Mutating a nanobody against the chaperone NapD

The target is the chaperone NapD from Cellvibrio: MQSKIIATELLNAPPTHLHIASFIAHVRPEKMAALKVWLTDLQQMEIHAENEQGKLVLVTESNNEQQILHLLDELRAQAGVLNAALVYHEQIDLDELAAEEQL

The starting nanobody, numbered sequentially along its chain, is: EVQLLESGGGEVQPGGSLRLSCAASGFTISSYFMHWYRQAPGKQREWVSTIDPDGDTEYASSVKGRFTISRDNAKNTLYLQMSSLRAEDTAVYYCAKIKYSPGGRPSGLYWGQGTLVTVKP

Computed backbone of the complex, before any changes:
């Protein structure tokens, strides 16, 4: 019974969820240009906001939480990143979000 | 400014095909999950399909095997190729992207105006 139910769910239920994560990073200003090249090549995070003191707000959308943690580790490893922190994470149900937007 | 503009809807007979387009501006579509939703008369909007930045795709079970999501990054345009259309596919179709507050938290969805697909009985 359970095996059959589980198999049916795996075959017929595509994911309607995604994981949203936001990071804040503080980056030495002289290293910012190289970091942006790396972010562009990576194509898994986008700079949502930045300031002249080297603070970045980054957003990423992913199918799973492990990818989010991996991206944070990679970001922390880049030259010039003084610190980076996950400041927001949510698993979003795409159907529920669409329903909330309707008035 | 984020804008999404759907087009390509129309009337079609059952079993027919249509290709929908969504021209995007104000952001790079290849950096985000991009979505198609639809809303039939009297029903809630429902998720149809998603393409991620890597180009991986997912589909609602009701359309899998009949619809194909794709994009042209050079034109910043999302597509939905629909085939084997059925009466229950009649709906207004929307492309969508998650909207973020300045602090990087999700705050809703951007939508286009929608494009109507009517499958004649």
């Amino acid at each position: 019974m359970q095996s059959k139910i589980i198999a049916t769910e795996l075959l017929n239920a595509p994911p309607t969820h995604l994981h949203i994560a936001s990071f804040i990073a503080h980056v030495r200003p002289e290293k910012m240009a190289a970091l942006k090249v790396w972010l562009t090549d990576l194509q898994q995070m986008e700079i949502h906001a930045e300031n002249e003191q080297g603070k970045l707000v980054l957003v990423t959308e992913s199918n799973n939480e492990q990818q989010i943690l991996h991206l944070l580790d990679e970001l922390r490893a880049q030259a010039g990143v003084l610190n980076a922190a996950l400041v927001y994470h949510e698993q979003i149900d795409l159907d529920e979000l669409a329903a909330e937007e309707q008035l | 400014e984020v804008q999404l503009l759907e087009s390509g809807g129309g009337e079609v007979q059952p079993g027919g095909s249509l290709r929908l387009s969504c021209a995007a501006s104000g952001f790079t579509i290849s950096s985000y999950f991009m979505h198609w939703y639809r809303q039939a008369p009297g029903k809630q909007r429902e998720w149809v399909s998603t393409i991620d930045p890597d180009g991986d795709t997912e589909y609602a079970s009701s359309v899998k095997g009949r619809f194909t999501i794709s994009r042209d990054n050079a034109k910043n345009t999302l597509y939905l190729q629909m085939s084997s259309l059925r009466a229950e596919d009649t709906a207004v179709y929307y492309c969508a992207k998650i909207k973020y507050s300045p602090g990087g938290r999700p705050s809703g969805l951007y939508w286009g105006q929608g494009t109507l697909v009517t499958v004649k009985p």

All structures and binding outcomes here are computed predictions, not measurements.

The first trial makes three binder mutations: E58→I and Y59→D in CDR2, and G108→V in CDR3. E58 rests against target P15, Y59 has no steady partner, and G108 grazes target L97 and E101. Does the set raise predicted binding? It doesn't; it lowers it sharply, and the nanobody can no longer be placed on the target with confidence. Any of the three could be responsible. The starting design remains the reference, the best design so far, on which each new trial is built and judged.

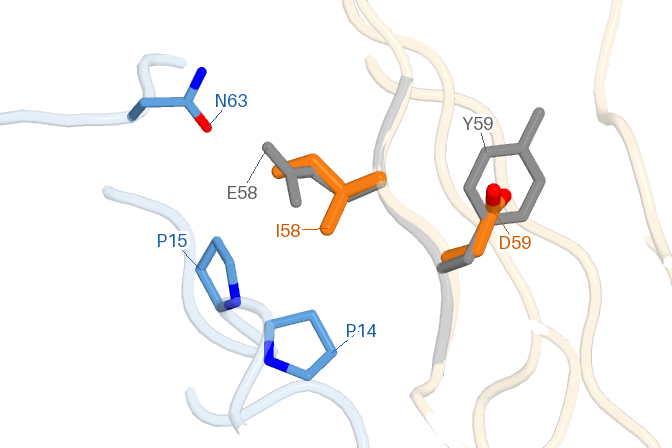
Binder E58→I and Y59→D, laid onto the reference pose, with old side chains gray, new ones orange, and target P14, P15 and N63 blue. Only one of the repeated predictions is pictured each time, with dashes for its possible hydrogen bonds; the description keeps to bonds found in a majority of the models.

In the binder's CDR3, I98 sits against target L18, I20 and L97, P106 lies on target I20, Y88 and I92, and S107 just reaches target E101. Would I98→L, P106→S and S107→I be a gain or a loss? A large predicted loss, with no reliable bound arrangement. Serine lacks proline's rigidity and nonpolar ring, and leucine branches differently from isoleucine, so the loop may fit this hydrophobic patch less well.

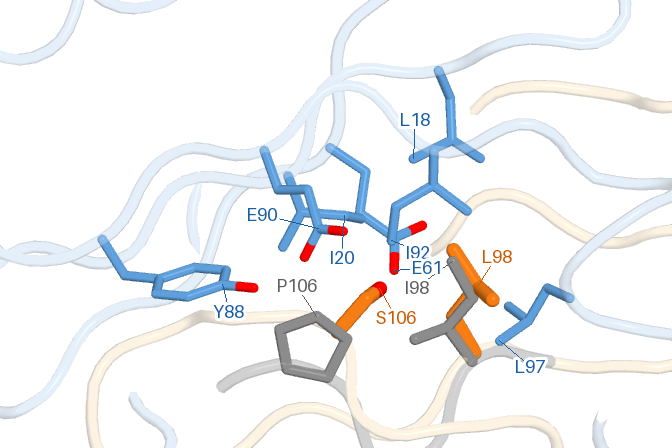
Binder P106→S and I98→L, overlaid on the reference pose near target L18, I20, Y88, I92 and L97.

Binder Y32, in CDR1, leans on target E46 and hydrogen-bonds to it. Is there any binding benefit from Y32→H? No predicted benefit, and no harm. Histidine keeps the hydrogen bond but gives up the packing, while binder I98 loses its packing with target I20, and binder L109 with target E101. The smaller polar ring seems an adequate partner for the glutamate, but the mutation is not kept.

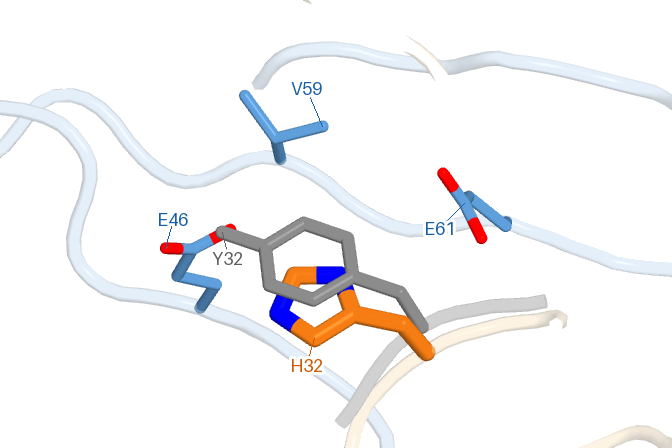
Binder Y32→H beside target E46, V59 and E61.

Binder H35, also in CDR1, touches L94 on a target helix. With H35→R, would you expect a stronger or weaker binder? Neither; predicted binding is comparable. Arginine still meets L94, probably through its hydrocarbon stem. Binder T28 gains hydrogen bonds to target E46, but framework Y37 loses its hold on target L94 and A98. These shifts may cancel, and the reference stands.

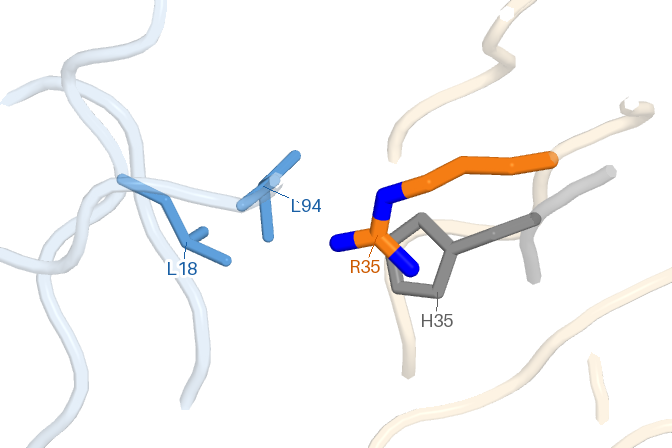
Binder H35→R with target L18 and L94.

The next trial combines H35→V, E58→Y and L109→P. Binder H35 and E58 contact target L94 and P15, respectively. L109, in CDR3, lies along target L97, A98 and E101, and its backbone hydrogen-bonds to E101. Is this variant affinity-enhancing, affinity-reducing or neutral? Strongly affinity-reducing in the prediction, which finds no convincing complex. Proline has no backbone NH to offer a glutamate, making it a plausible culprit, though the other two mutations may contribute.

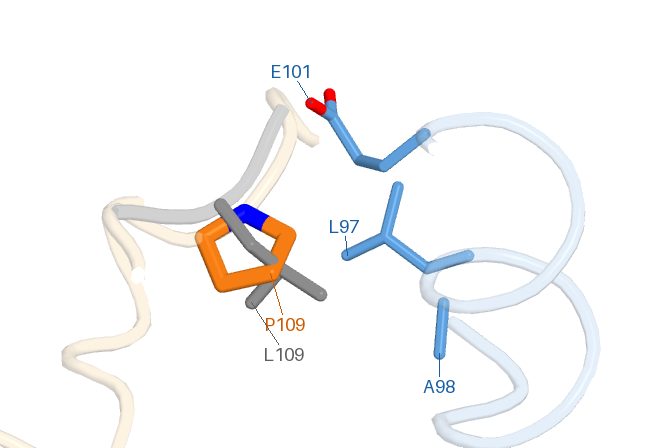
Binder L109→P, placed on the reference pose beside target L97, A98 and E101.

Binder G108 makes only glancing contact with target L97 and E101. Is G108→L, on its own, bad news for binding? Yes, predicted binding suffers badly, and no dependable pose emerges. There may be no room for a bulky side chain beside the target helix, or the loop may need a backbone shape that glycine adopts most easily. Either explanation would also fit the first trial, which put valine here.

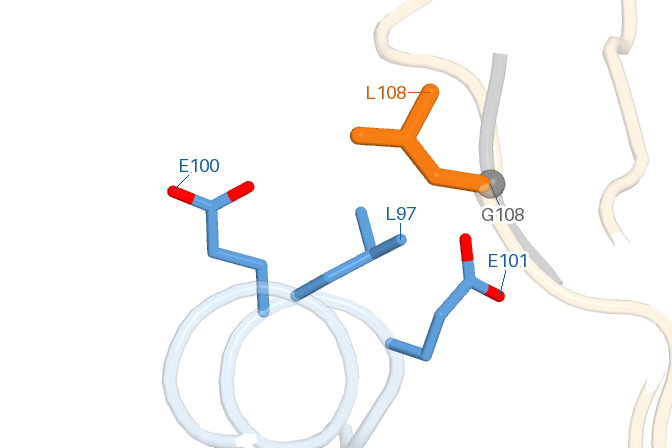
Binder G108→L, overlaid on the reference pose near target L97, E100 and E101.

Now Y32→H returns alongside P53→T and S101→T. Binder Y32 engages target E46, P53 in CDR2 has no lasting contact, and the backbone of S101 in CDR3 hydrogen-bonds to target H48. Does this combination raise predicted binding? It does, and all three mutations enter the new reference. H32 rests on E46 without the hydrogen bond, T53 still has no regular partner, and T101 keeps the backbone bond. These contacts don't explain the gain. Since Y32→H alone is neutral, one or both threonines probably contribute, perhaps by altering loop shape.

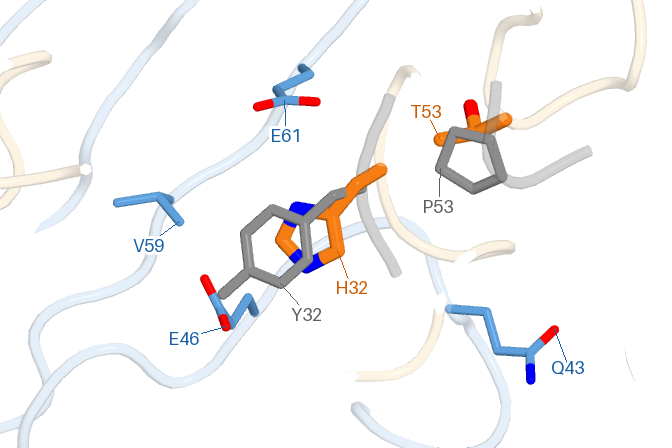
Binder Y32→H and P53→T near target Q43, E46, V59 and E61.

Binder I98 nestles among target L18, I20 and L97. Further along CDR3, the backbone of G104 hydrogen-bonds to target S22, and R105 lies against target Y88. Would I98→L, G104→Y and R105→W be a gain or a loss? A heavy predicted loss, leaving the binding mode uncertain. Two adjacent aromatic rings may crowd the loop, but I98→L is also shared with an earlier failure, so the cause is unresolved.

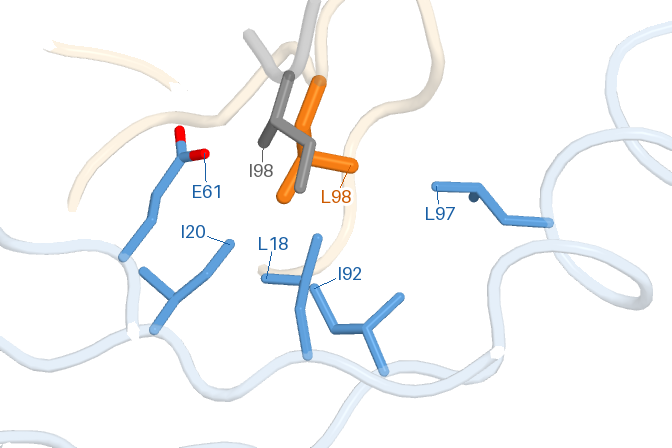
Binder I98→L among target L18, I20, E61, I92 and L97.

Another trial makes S31→R, I98→M and G103→S. Binder I98 occupies its hydrophobic patch, while S31 in CDR1 skims target Q43 and G103 in CDR3 skims target V57. Any binding benefit here? None. The set is a serious predicted liability, with no trustworthy pose to inspect. If methionine is the cause, position 98 needs isoleucine's shape as well as its hydrophobicity.

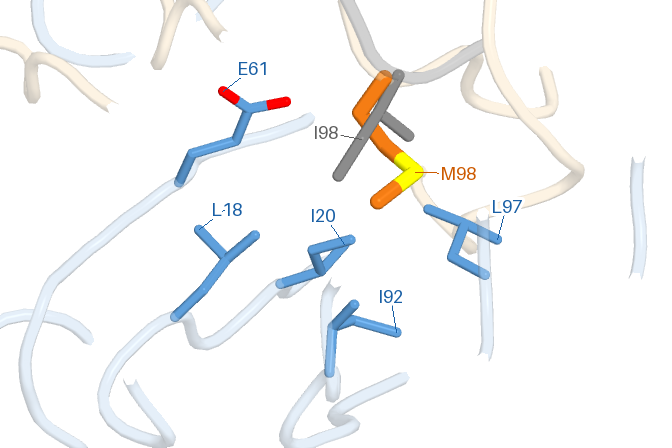
Binder I98→M, laid onto the reference pose among target L18, I20, I92 and L97.

Binder F33, in CDR1, covers target L18, E61, S62 and N63 and makes a backbone hydrogen bond to E61. Its neighbor H32 touches target E46, and binder I98 shares the contact with L18. With H32→Y, F33→Y and I98→L, would you expect a stronger or weaker binder? Much weaker, by prediction, and without a well-defined complex. Tyrosine at 32 is tolerated in the starting design, so suspicion falls on the added hydroxyl at 33 and, again, leucine at 98.

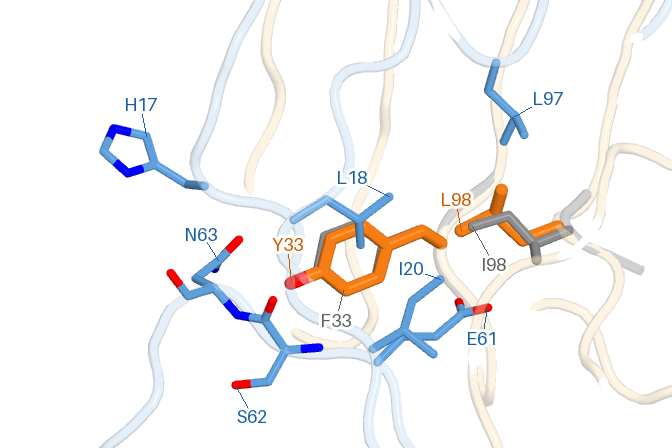
Binder F33→Y and I98→L, placed on the reference pose near target L18, I20, E61, S62, N63 and L97.

Binder E58 holds a charged side chain against P15, in a target loop. Is E58→N affinity-enhancing, affinity-reducing or neutral? It is predicted to be affinity-enhancing, and it joins the reference. Asparagine keeps the P15 contact, and binder I98 picks up packing against target I92. Proline offers nothing to balance a negative charge, so a shorter, neutral side chain may sit there more comfortably and let the nanobody settle.

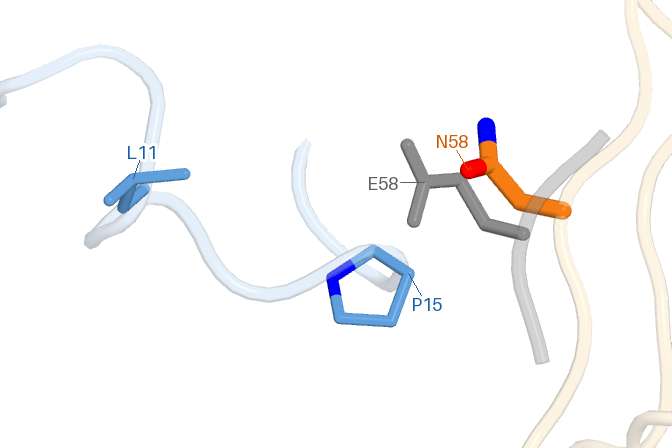
Binder E58→N with target L11 and P15.

Binder I98 now contacts target L18, I20, I92 and L97, while G108 still brushes the target helix. Y100, in CDR3, presses on target I20, H48, V59 and E61 and hydrogen-bonds to E61. Are I98→W, Y100→R and G108→K bad news for binding? Yes, predicted binding falls steeply, and the nanobody's placement becomes unreliable. The set alters two central packing residues and replaces a sensitive glycine, so several things may go wrong at once.

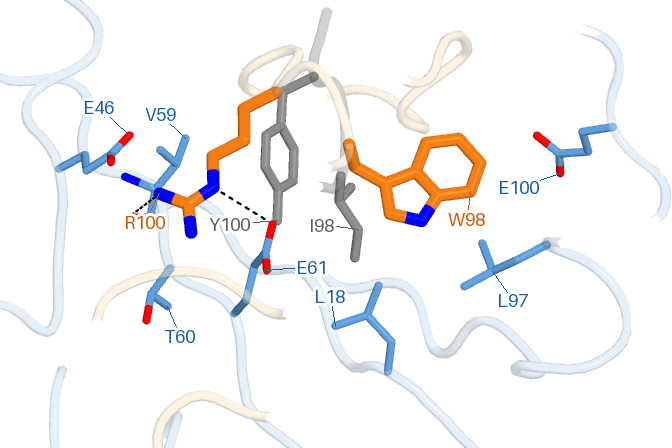
Binder Y100→R and I98→W near target L18, E46, V59, E61 and L97.

Next come F27→G, Y100→W and G104→K. Binder F27, in CDR1, has no consistent target contact, Y100 lies across the target's strands and bonds to E61, and G104 bonds through its backbone to target S22. Does the trio raise predicted binding? It doesn't; binding is flat, and the reference stays. W100 covers target I20, A21, V59 and Y88 but lacks the E61 bond, K104 drops the S22 bond and only grazes Y88, and G27 remains uninvolved. Binder S30 and S31 gain packing along target Q43 to M45, while framework Y37 and W47 lose contacts with target L94, and W47 also with target T16. The larger ring may be accommodated by trading one edge of the interface for another.

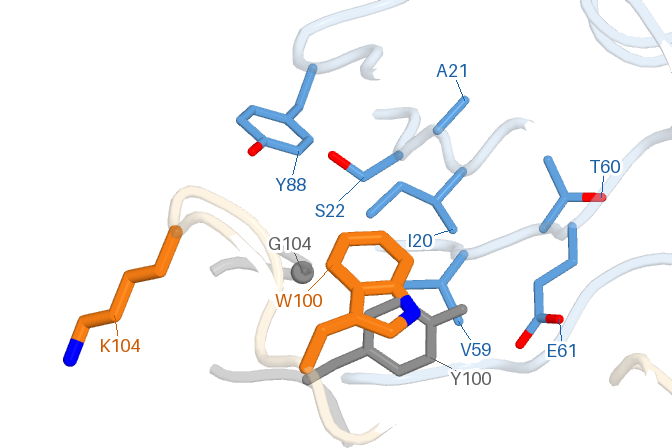
Binder Y100→W and G104→K with target I20, A21, S22, V59, E61 and Y88.

Binder G103 lies at the fringe of target S22 and V57. Would G103→D be a gain or a loss? Neither one, in the prediction, so it is not adopted. Aspartate makes the same faint contacts, suggesting that its charge finds neither a partner nor an obstacle.

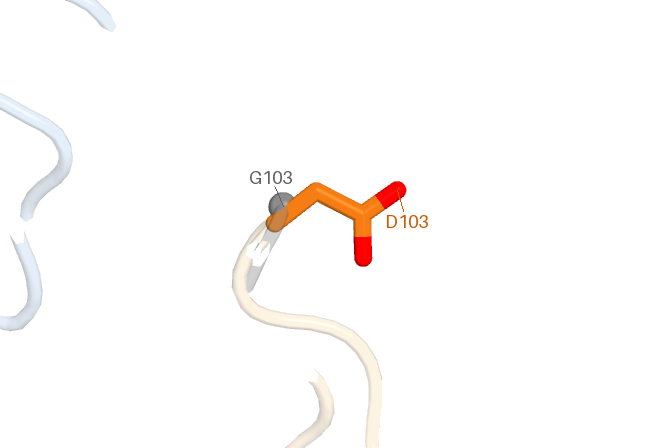
Binder G103→D, with no target residue close enough to draw.

At that same lightly touching glycine, is there any binding benefit from G103→T? No predicted benefit and no harm, leaving the reference unchanged. Threonine also just reaches target S22 and V57. With both a charged and a branched side chain tolerated, this position seems to have room to spare.

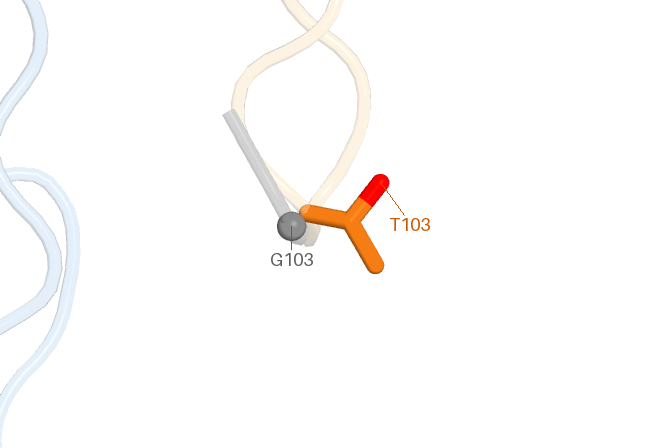
Binder G103→T, with no target residue within drawing range.

In the binder's CDR2, D52 hydrogen-bonds to target N63 and D54 to target Q44, while S107 in CDR3 brushes target E101. With D52→Y, D54→Y and S107→F, would you expect a stronger or weaker binder? Weaker, as modelled. Both hydrogen bonds disappear: Y52 only skims target L18 and N63, Y54 rests on Q44, and F107 hardly reaches target L97. Binder T53 gains a bond to the backbone of target Q43, but F33 loses packing with target N63, and I98 with target L18 and I92. The added rings may unsettle the central fit while offering little in return.

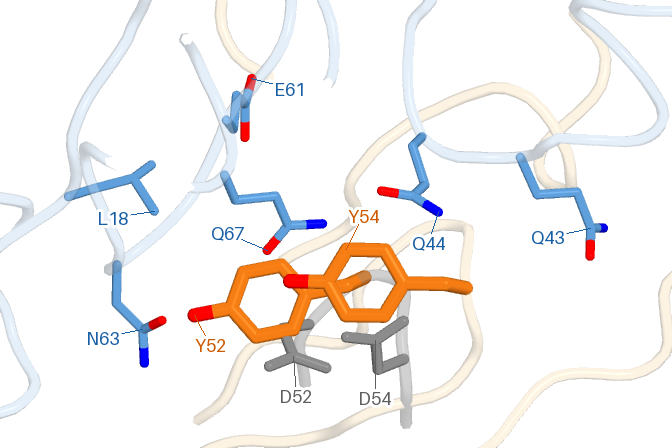
Binder D54→Y and D52→Y near target L18, Q43, Q44 and N63.

Consider D54→G, G103→D and G104→A together. Binder D54 bonds to target Q44, G103 sits lightly by target S22 and V57, and the backbone of G104 bonds to S22. Is this variant affinity-enhancing, affinity-reducing or neutral? Affinity-enhancing in the prediction, and it becomes the reference. G54 lets go of Q44, and D103 grazes target H48. A104 keeps the S22 bond and adds packing against H48, which also gains a hydrogen bond from the backbone of binder P102. Alanine's methyl group may help seat the loop, especially as G103→D alone is neutral, but no trial separates its effect from that of D54→G.

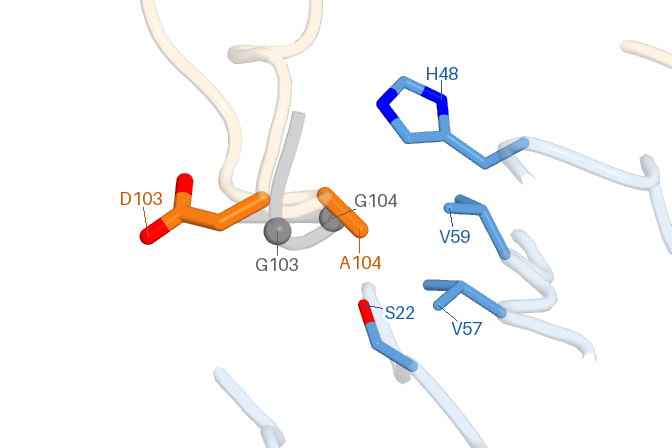
Binder G104→A and G103→D beside target S22, H48, V57 and V59.

That design is the best overall, carrying Y32→H, P53→T, D54→G, E58→N, S101→T, G103→D and G104→A. Its predicted binding is far better than that of the starting nanobody, although confidence in the modelled interface is only moderate.

Its sequence is: EVQLLESGGGEVQPGGSLRLSCAASGFTISSHFMHWYRQAPGKQREWVSTIDTGGDTNYASSVKGRFTISRDNAKNTLYLQMSSLRAEDTAVYYCAKIKYTPDARPSGLYWGQGTLVTVKP

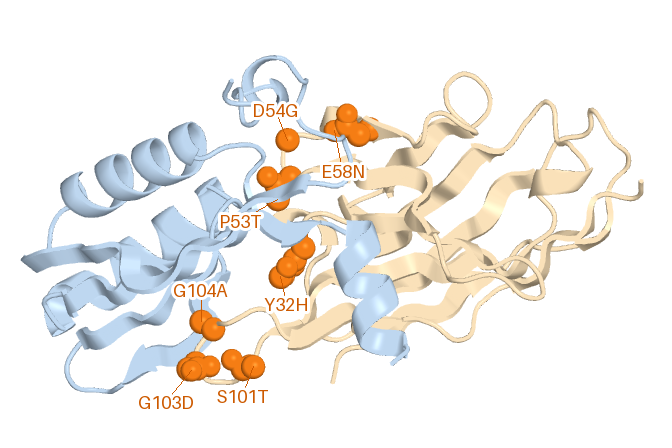
The whole final complex, with the target pale blue, the binder pale orange, and side chains that differ from the start as orange spheres.

Against NapD, the predictions favor a binder that covers the target's strands around L18, I20, V59, Y88 and I92 with aromatic and nonpolar side chains, here F33, I98, Y100 and P106. Isoleucine is the safest choice at 98: every variant replacing it fares far worse, though always with other mutations present. Position 100 appears to suit an aromatic ring. The target helix from L94 to Q102 is met by binder H35 and L109, together with framework Y37, R45, W47 and W111.

Around that core, the predictions favor small side chains and intact backbone hydrogen bonds. In the best design, binder T101 and P102 bond to target H48, and A104 to target S22. Neutral asparagine is preferred to glutamate at binder position 58, and D52 supplies a polar partner for target N63. There is some freedom at binder positions 32, 35 and 103. The predictions argue against replacing binder G108, despite how little it touches, and, less certainly, against proline at 109 or bulky rings at 52 and 54.